# Fitting a helical minibinder to a KaiB domain

How do you grip a surface that mixes nonpolar side chains with threonine hydroxyls, arginines and stretches of loop backbone? Nonpolar groups favor burial, while polar groups need new partners for the water they give up. This is the problem posed by our target, a bacterial KaiB domain-containing protein, to a minibinder of 83 residues.

The target sequence: MDETPRRTYVLRLYVTGTTARSVHAISNARRICDAHYTDDYELEVIDLYQHPEAAREHQIIAAPTLVKIMPGPIRRIIGDLSDEPRALEALGIVQRKSTNRTGKDD

The starting binder: MSVEEQFEKYLKILEKLLKKVIGENIPKKERKKMKEGQKKFLENPKDKGVMKEFIKAVPEEYQDDFGAIAIQMWLLKEELEQQ

Predicted starting complex, target first:
């Protein structure tokens, strides 16, 4: 029977307004989540100018910062997420190897 | 470290960052706006309008760095007023 499960991945992206870096971080975060979590994630964008207390609760010392809250453990990555391999590593996403397992790289 | 000491720590970080940015050959008019904006922000760090005007005077590639520091100083100033 079809059941609608809760989202497995819960993330928050902390920004300081609408700078170019913040805009890039939002776009990159969504692209990464779409690619690796598909439709099974929730991404909330929090503007620290509107909610400065949020920086204390999650120990946010830089912006933009992406925090993966669920599933544990909590992971943080600072920056606009433009270096996708580094972002995936920081988020604990295991990258799949090339399909050419018997030969050399493509 | 006390809340006052933490605030002073971020103040020094903010001052160092401003000196670094100004040393990157910033036009005189922009340097004046940045210095004036920082002065006004330090006089009233919990005024969001003053904070916004200060951050807007900073070159875009540094705005998030200054913004994050300003938010930390806002949090500490809020805590000091509750003591």
């Amino acid at each position: 029977m079809d059941e609608t499960p809760r989202r497995t991945y819960v993330l928050r992206l902390y920004v300081t307004g609408t700078t170019a870096r913040s805009v890039h971080a939002i776009s990159n975060a969504r692209r990464i989540c779409d690619a690796h979590y598909t439709d099974d994630y929730e991404l909330e964008v929090i503007d620290l100018y509107q909610h400065p207390e949020a920086a204390r609760e999650h120990q946010i010392i830089a912006a933009p910062t992406l925090v993966k809250i669920m599933p544990g453990p909590i992971r943080r990555i600072i920056g606009d997420l433009s270096d996708e391999p580094r972002a995936l590593e920081a988020l604990g996403i295991v990258q799949r190897k090339s399909t050419n397992r018997t030969g050399k790289d493509d | 470290m006390s809340v006052e000491e933490q605030f002073e720590k971020y103040l020094k970080i903010l001052e160092k960052l401003l000196k670094k940015v100004i040393g990157e050959n910033i036009p005189k008019k922009e340097r004046k706006k940045m210095k004036e904006g920082q002065k006004k922000f330090l006089e009233n760090p919990k005024d969001k309008g003053v904070m916004k005007e200060f951050i807007k005077a900073v070159p875009e590639e540094y705005q998030d760095d200054f913004g994050a520091i300003a938010i930390q100083m806002w949090l500490l100033k809020e805590e000091l007023e509750q003591q």

Every structure here is computed rather than measured, as is every verdict on whether a mutation strengthens, weakens or preserves binding. Each mutation is made in the binder, and each mutant is compared with its parent, the best design up to that point.

## Helix 4 and its surroundings

Binder Ile71, on helix 4, rests against target Leu48, Tyr49 and Pro52. In what direction, if any, would I71F move binding?

Sharply downward, the prediction says, and the mutant cannot be placed on the target with confidence. Phenylalanine is hydrophobic too, but its broad, rigid ring probably fits poorly in a space that accepts isoleucine.

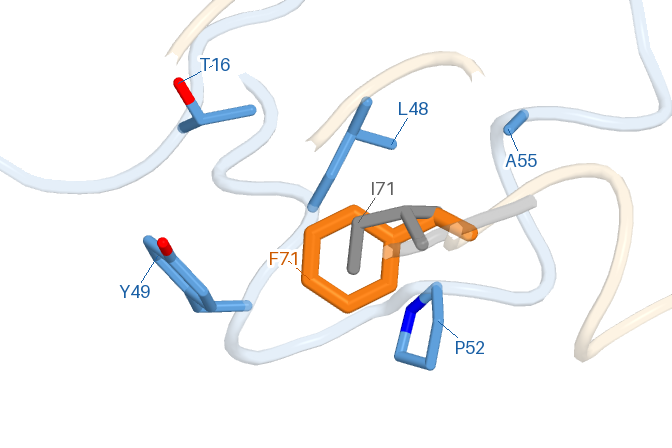
I71F near target Leu48, Tyr49 and Pro52, with the old side chain in gray, the new one in orange and target residues in blue. Throughout, dashed lines are the polar contacts of just the one model drawn; the text goes by what most predictions agree on, which may be fewer bonds.

Binder Ile13, on helix 1, makes no lasting contact with the target. Would trading the parent for the I13K mutant improve our design?

No, it is a predicted setback, with no reliable model of the complex. Contacts do not explain this, though a charge in place of a hydrophobic side chain might unsettle the binder's own fold.

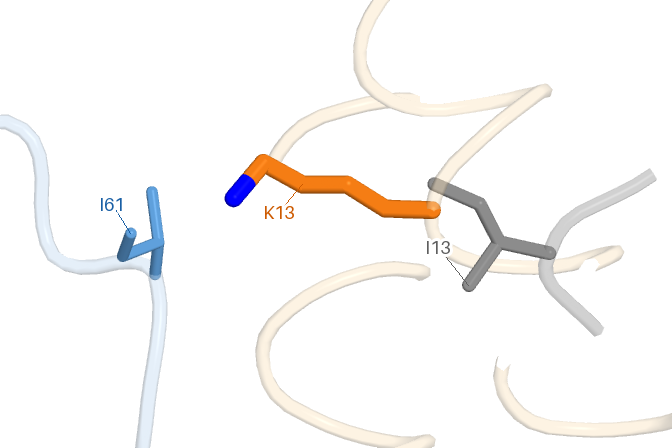
I13K, shown with target Ile61.

Back on helix 4, binder Gly67 only grazes target Thr16 and Tyr49. Briefly, what is the expected effect of G67M?

It is expected to diminish binding greatly, and no dependable bound arrangement emerges. Having no side chain, glycine may let the helix approach the target more closely than methionine allows.

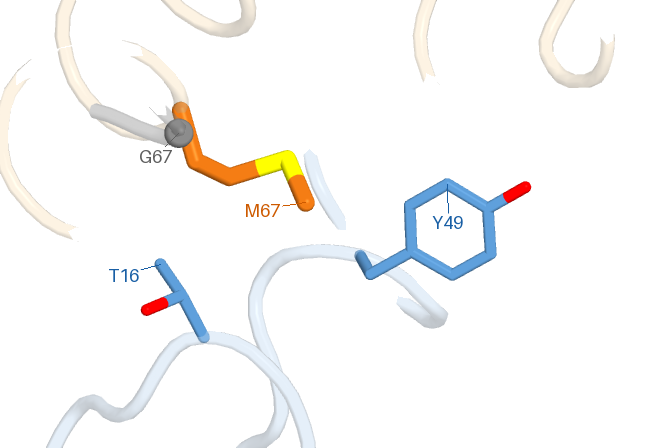
G67M beside target Thr16 and Tyr49.

Binder Asp65, on the same helix, forms a salt bridge with target Arg21. Which way, if either, would D65H shift binding?

Far downward in the calculation, which leaves the binder's placement uncertain. Histidine is mostly uncharged at neutral pH, so it presumably cannot replace the attraction between carboxylate and arginine.

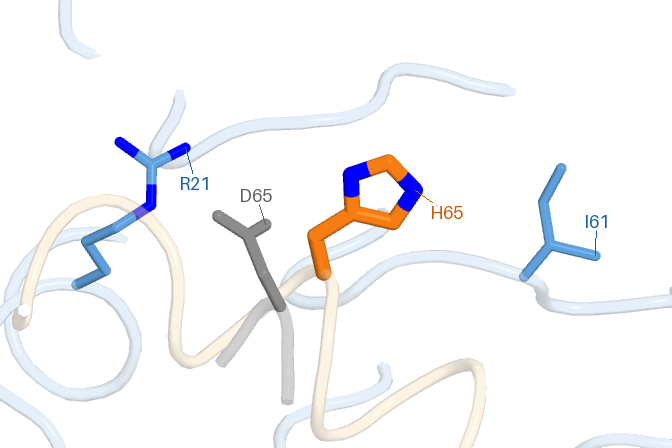
D65H with target Arg21 and Ile61.

Farther along helix 4, binder Leu75 lies against target Pro52 and Arg56, and its backbone hydrogen-bonds to that arginine. Would L75I be an improvement on the parent?

No, it is a large predicted setback, and the modelled complex is too uncertain to show new contacts. The two residues are isomers, so shape is the likely cause: isoleucine branches next to the backbone, which places its bulk differently and suits a helix less well.

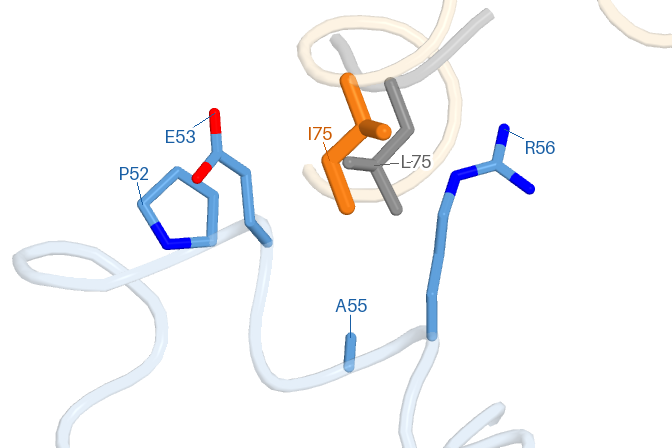
L75I with target Pro52, Glu53, Ala55 and Arg56.

## Around target Tyr49

Binder Lys52, on helix 3, has no regular partner on the target. What should we expect of K52L?

It is expected to enhance binding. The new leucine settles against target Tyr49, which binder Met51 and Ile55 already meet in the starting design. It plausibly covers more of the aromatic ring with nonpolar surface. We carry K52L forward as the new parent.

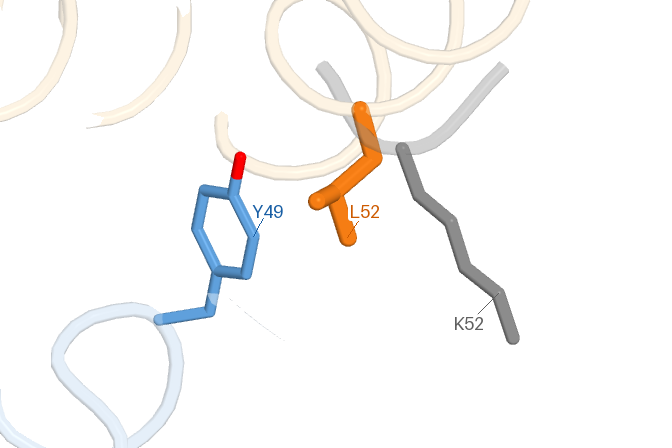
K52L beside target Tyr49.

Return to binder Gly67 and its faint contact with target Thr16 and Tyr49. Where, if anywhere, would G67N take binding?

Steeply down, by prediction, with no trustworthy placement of the binder. Asparagine is smaller and more polar than methionine, yet both fare badly, which suggests that this spot is short of room.

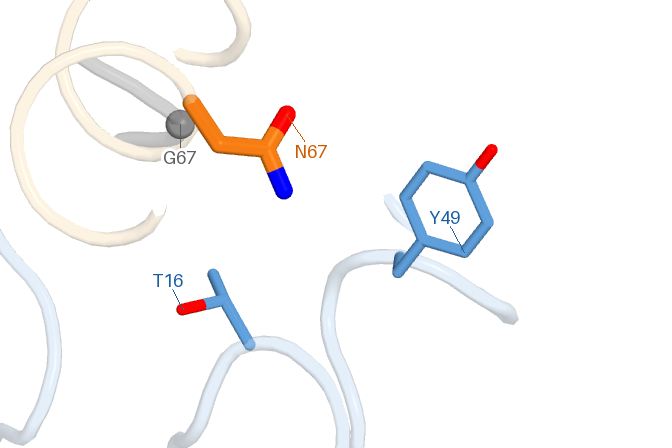
G67N beside target Thr16 and Tyr49.

## The acidic pair on helix 4

Binder Asp64 hydrogen-bonds to target Thr16 and Thr19 and also nestles against the latter. Would we gain by exchanging the parent for D64Y?

No, the computed setback is severe, and no convincing complex is found. Tyrosine can hydrogen-bond, but its hydroxyl sits beyond a bulky ring and probably cannot reach the spot that the compact carboxylate occupies.

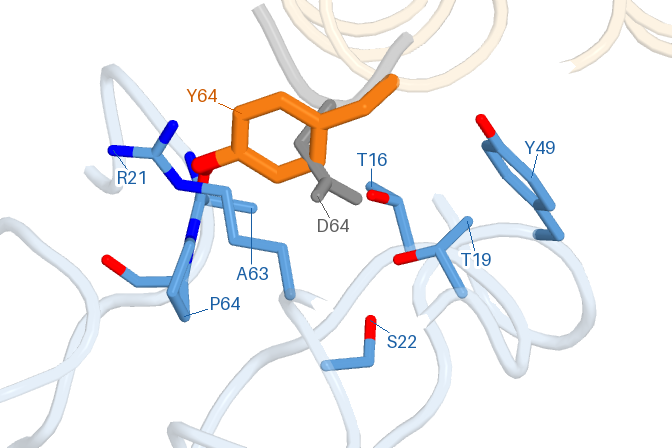
D64Y among target Thr16, Thr19, Arg21 and their neighbors.

Next door is binder Asp65, with its salt bridge to target Arg21. What is the short answer on D65Q?

It is expected to diminish binding. Gln65 keeps no consistent contact with the target. Its amide is polar but neutral, so the result suggests that aspartate's charge matters, although the added length may count too.

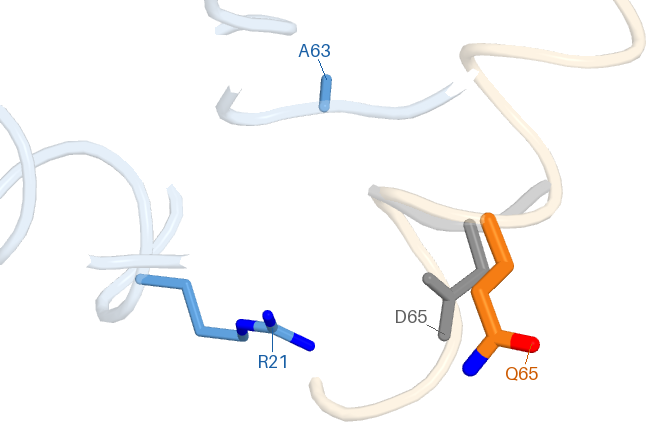
D65Q with target Arg21 and Ala63.

The same salt-bridging aspartate now becomes histidine again, this time in the parent that carries Leu52. In which direction, if any, does D65H move binding here?

Far downward once more in the prediction, without a credible bound structure. The added contact on helix 3 apparently cannot compensate. Both histidine and glutamine give up the negative charge, and histidine's ring may be an awkward fit besides.

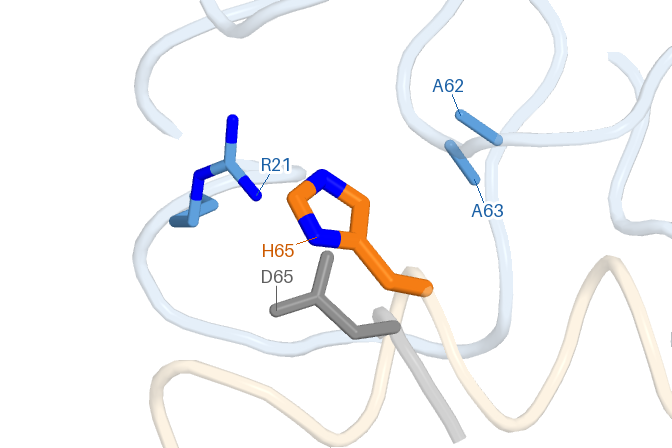
D65H with target Arg21, Ala62 and Ala63.

Consider again binder Asp64, the partner of target Thr16 and Thr19. Would D64E, which keeps the charge and adds a methylene group, improve on the parent?

No, it is a major predicted setback, and the binder finds no well-defined position. Charge alone seems insufficient here. Hydrogen bonds depend on distance and angle, and the longer side chain may overshoot the threonines.

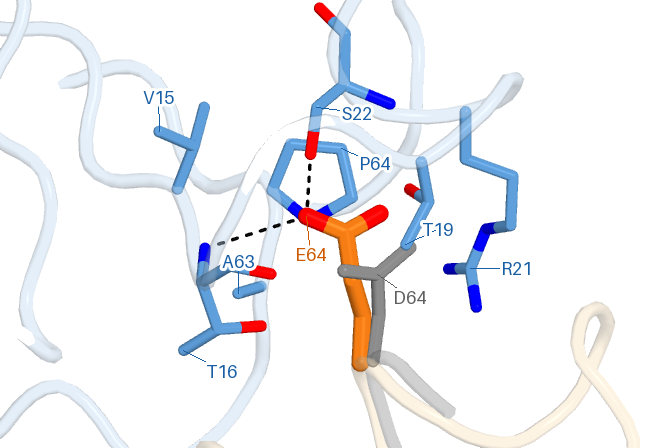
D64E among target Thr16, Thr19, Ser22 and their neighbors.

## Helix 3 and the hydrogen bonds of helix 4

Binder Met51, on helix 3, leans on target Tyr49. Put simply, what effect should M51S have?

It is expected to weaken binding greatly, and the model offers no reliable contacts to inspect. Small, polar serine probably leaves bare the part of the ring that methionine covers, and it is also less favorable in a helix.

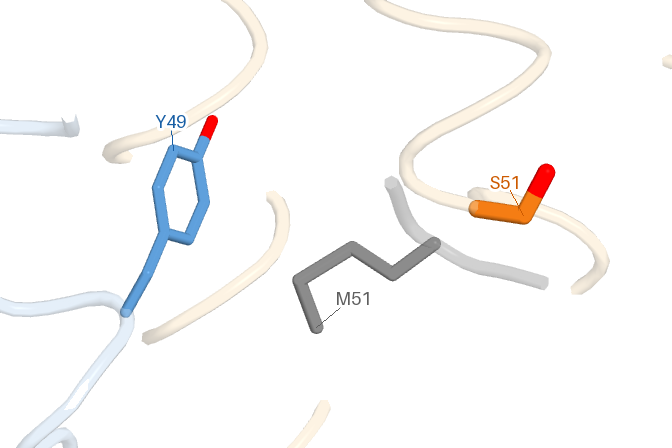
M51S beside target Tyr49.

Binder Gln72, on helix 4, hydrogen-bonds to the backbone of target Ile60. Would Q72S move binding up, down or not at all?

Down, and by a wide computed margin. Yet Ser72 keeps that hydrogen bond, and binder Ile69 gains contact with target Ile61. The losses are hydrogen bonds elsewhere: binder Lys48 to the backbone of target Tyr49, binder Glu60 to the backbone of target Ala20, and the backbone of binder Leu75 to target Arg56. Perhaps the binder shifts so that the shorter side chain can reach, disturbing distant contacts.

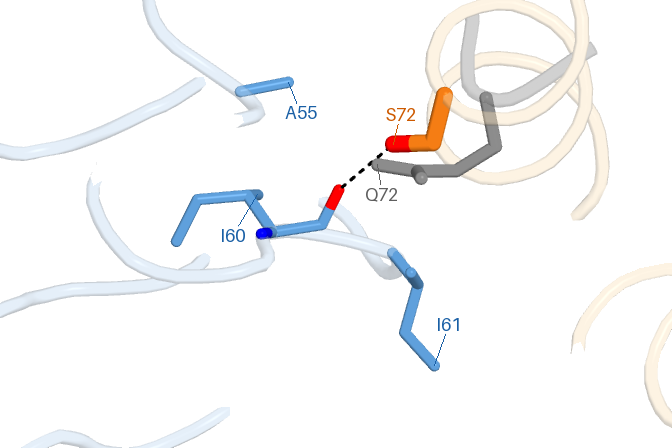
Q72S with target Ala55, Ile60 and Ile61.

What about an amide in place of binder Asp64, where it meets target Thr16 and Thr19? Would D64Q give us a better design?

No, predicted binding falls a long way, and the complex is poorly defined. Glutamine changes both length and charge. Taken with tyrosine and glutamate, it suggests that this site is suited to aspartate's short reach.

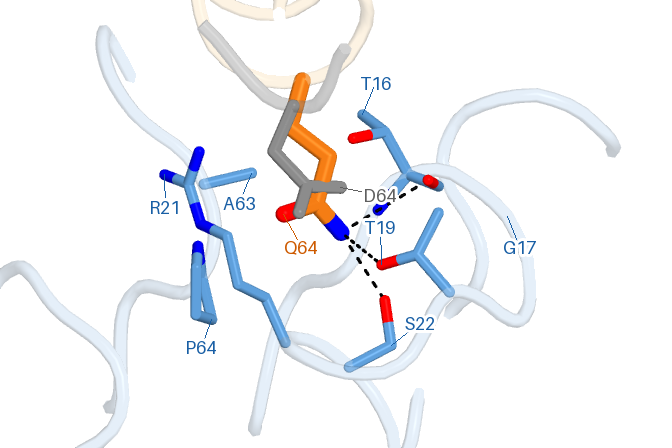
D64Q among target Thr16, Gly17, Thr19 and their neighbors.

In the present parent, binder Ile55 on helix 3 only brushes target Tyr49. What, in brief, is the expected effect of I55A?

It is expected to diminish binding greatly. Ala55 does sit against target Tyr49, while binder Lys48 and Met51 gain contact with target Pro52, and binder Trp74 with target Glu53. However, target Tyr49 loses its packing with binder Ile71 and its backbone hydrogen bond with binder Lys48. Isoleucine's bulk may therefore hold its neighbors in position, even where its own contact is light.

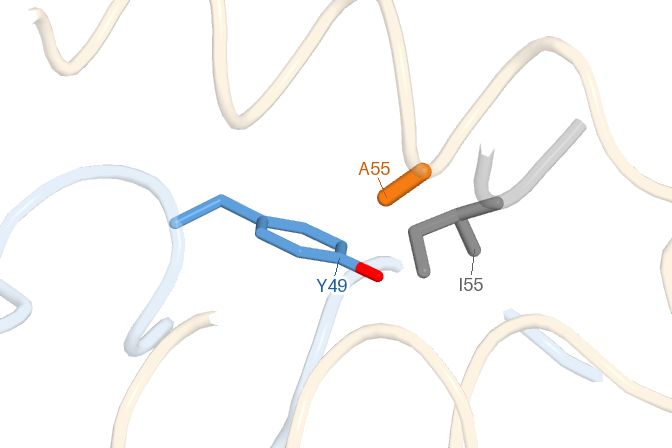
I55A beside target Tyr49.

## The nonpolar face of helix 4

Binder Trp74 lies against target Pro52. In what direction, if any, would W74L move binding?

Upward, according to the prediction. Leu74 touches the same proline, so the contacts alone do not explain the gain. A smaller, helix-friendly side chain may simply fit more easily. W74L joins K52L in the parent.

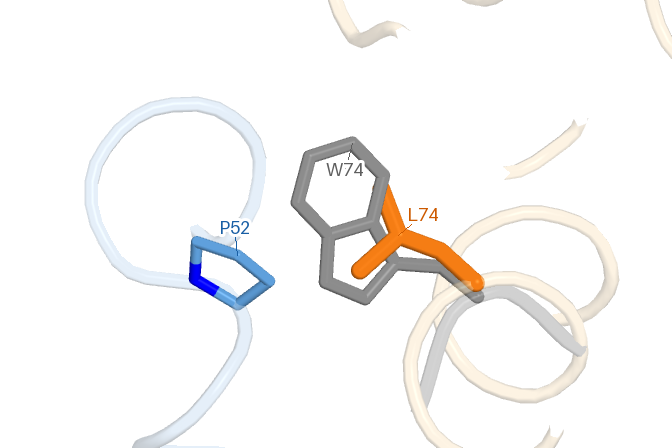
W74L beside target Pro52.

Binder Ala68 touches target Ala62. Would replacing the parent with the A68I mutant improve our design?

Yes, it is a predicted improvement, and we keep the mutation. Ile68 retains the contact with target Ala62 and also reaches target Ile61, probably filling nonpolar space that a methyl group leaves open. Compare binder position 67: a step of one residue turns a side chain about 100 degrees around the helix, into quite different surroundings.

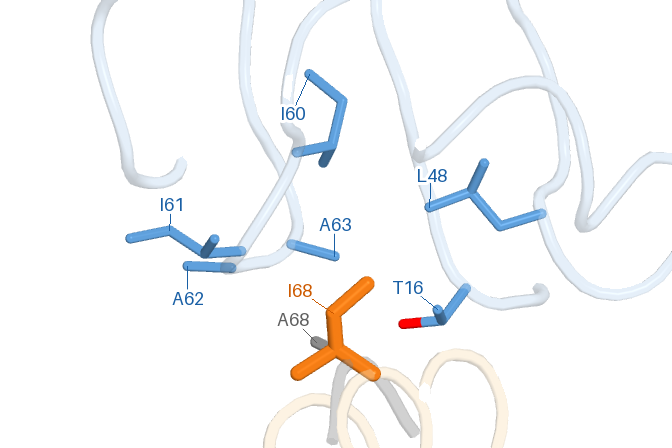
A68I among target Ile60, Ile61, Ala62 and their neighbors.

## The interface as a whole

The best design is K52L+A68I+W74L, which is predicted to bind far better than the starting binder and has a confidently modelled interface.

Its sequence: MSVEEQFEKYLKILEKLLKKVIGENIPKKERKKMKEGQKKFLENPKDKGVMLEFIKAVPEEYQDDFGIIAIQMLLLKEELEQQ

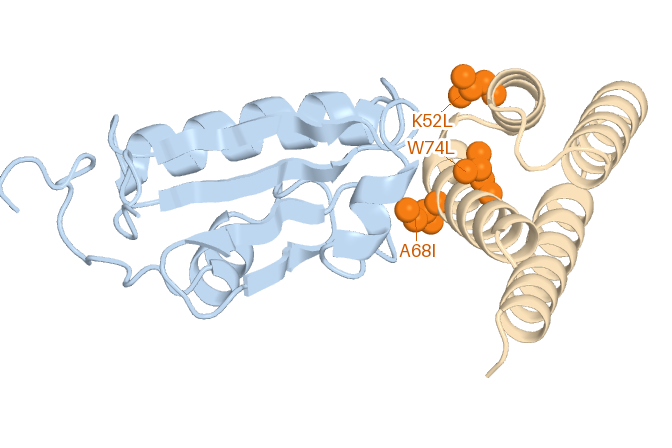
The whole final complex, with the target in pale blue, the binder in pale orange and the side chains that differ from the start as orange spheres.

So what does this target want from a binder? The predictions favor a closely fitted aliphatic surface. Binder Met51, Leu52 and Ile55 gather around target Tyr49, and binder Ile71 spans target Leu48, Tyr49 and Pro52. Binder Leu74 and Leu75 cover that proline, while binder Ile68 meets target Ile61 and Ala62.

Around this surface, they favor polar groups of particular length and charge: a short carboxylate at binder position 64 for target Thr16 and Thr19, and glutamine at 72 for the backbone of target Ile60. Aspartate is also favored at 65, although its salt bridge to target Arg21 is not among the contacts of the final model. That model shows binder Lys48 and Glu60 bonding to the backbones of target Gln50 and Ala20, and binder Glu79 pairing with target Arg56, but no mutant tests these positions.

The predictions argue against adding a side chain at binder Gly67, lengthening Asp64, neutralizing Asp65, or shrinking Met51, Ile55 or Gln72. They also disfavor phenylalanine at 71, isoleucine at 75 and lysine at 13. Above all, they favor matching each side chain's shape to its place, since even a replacement of the same chemical class can be costly.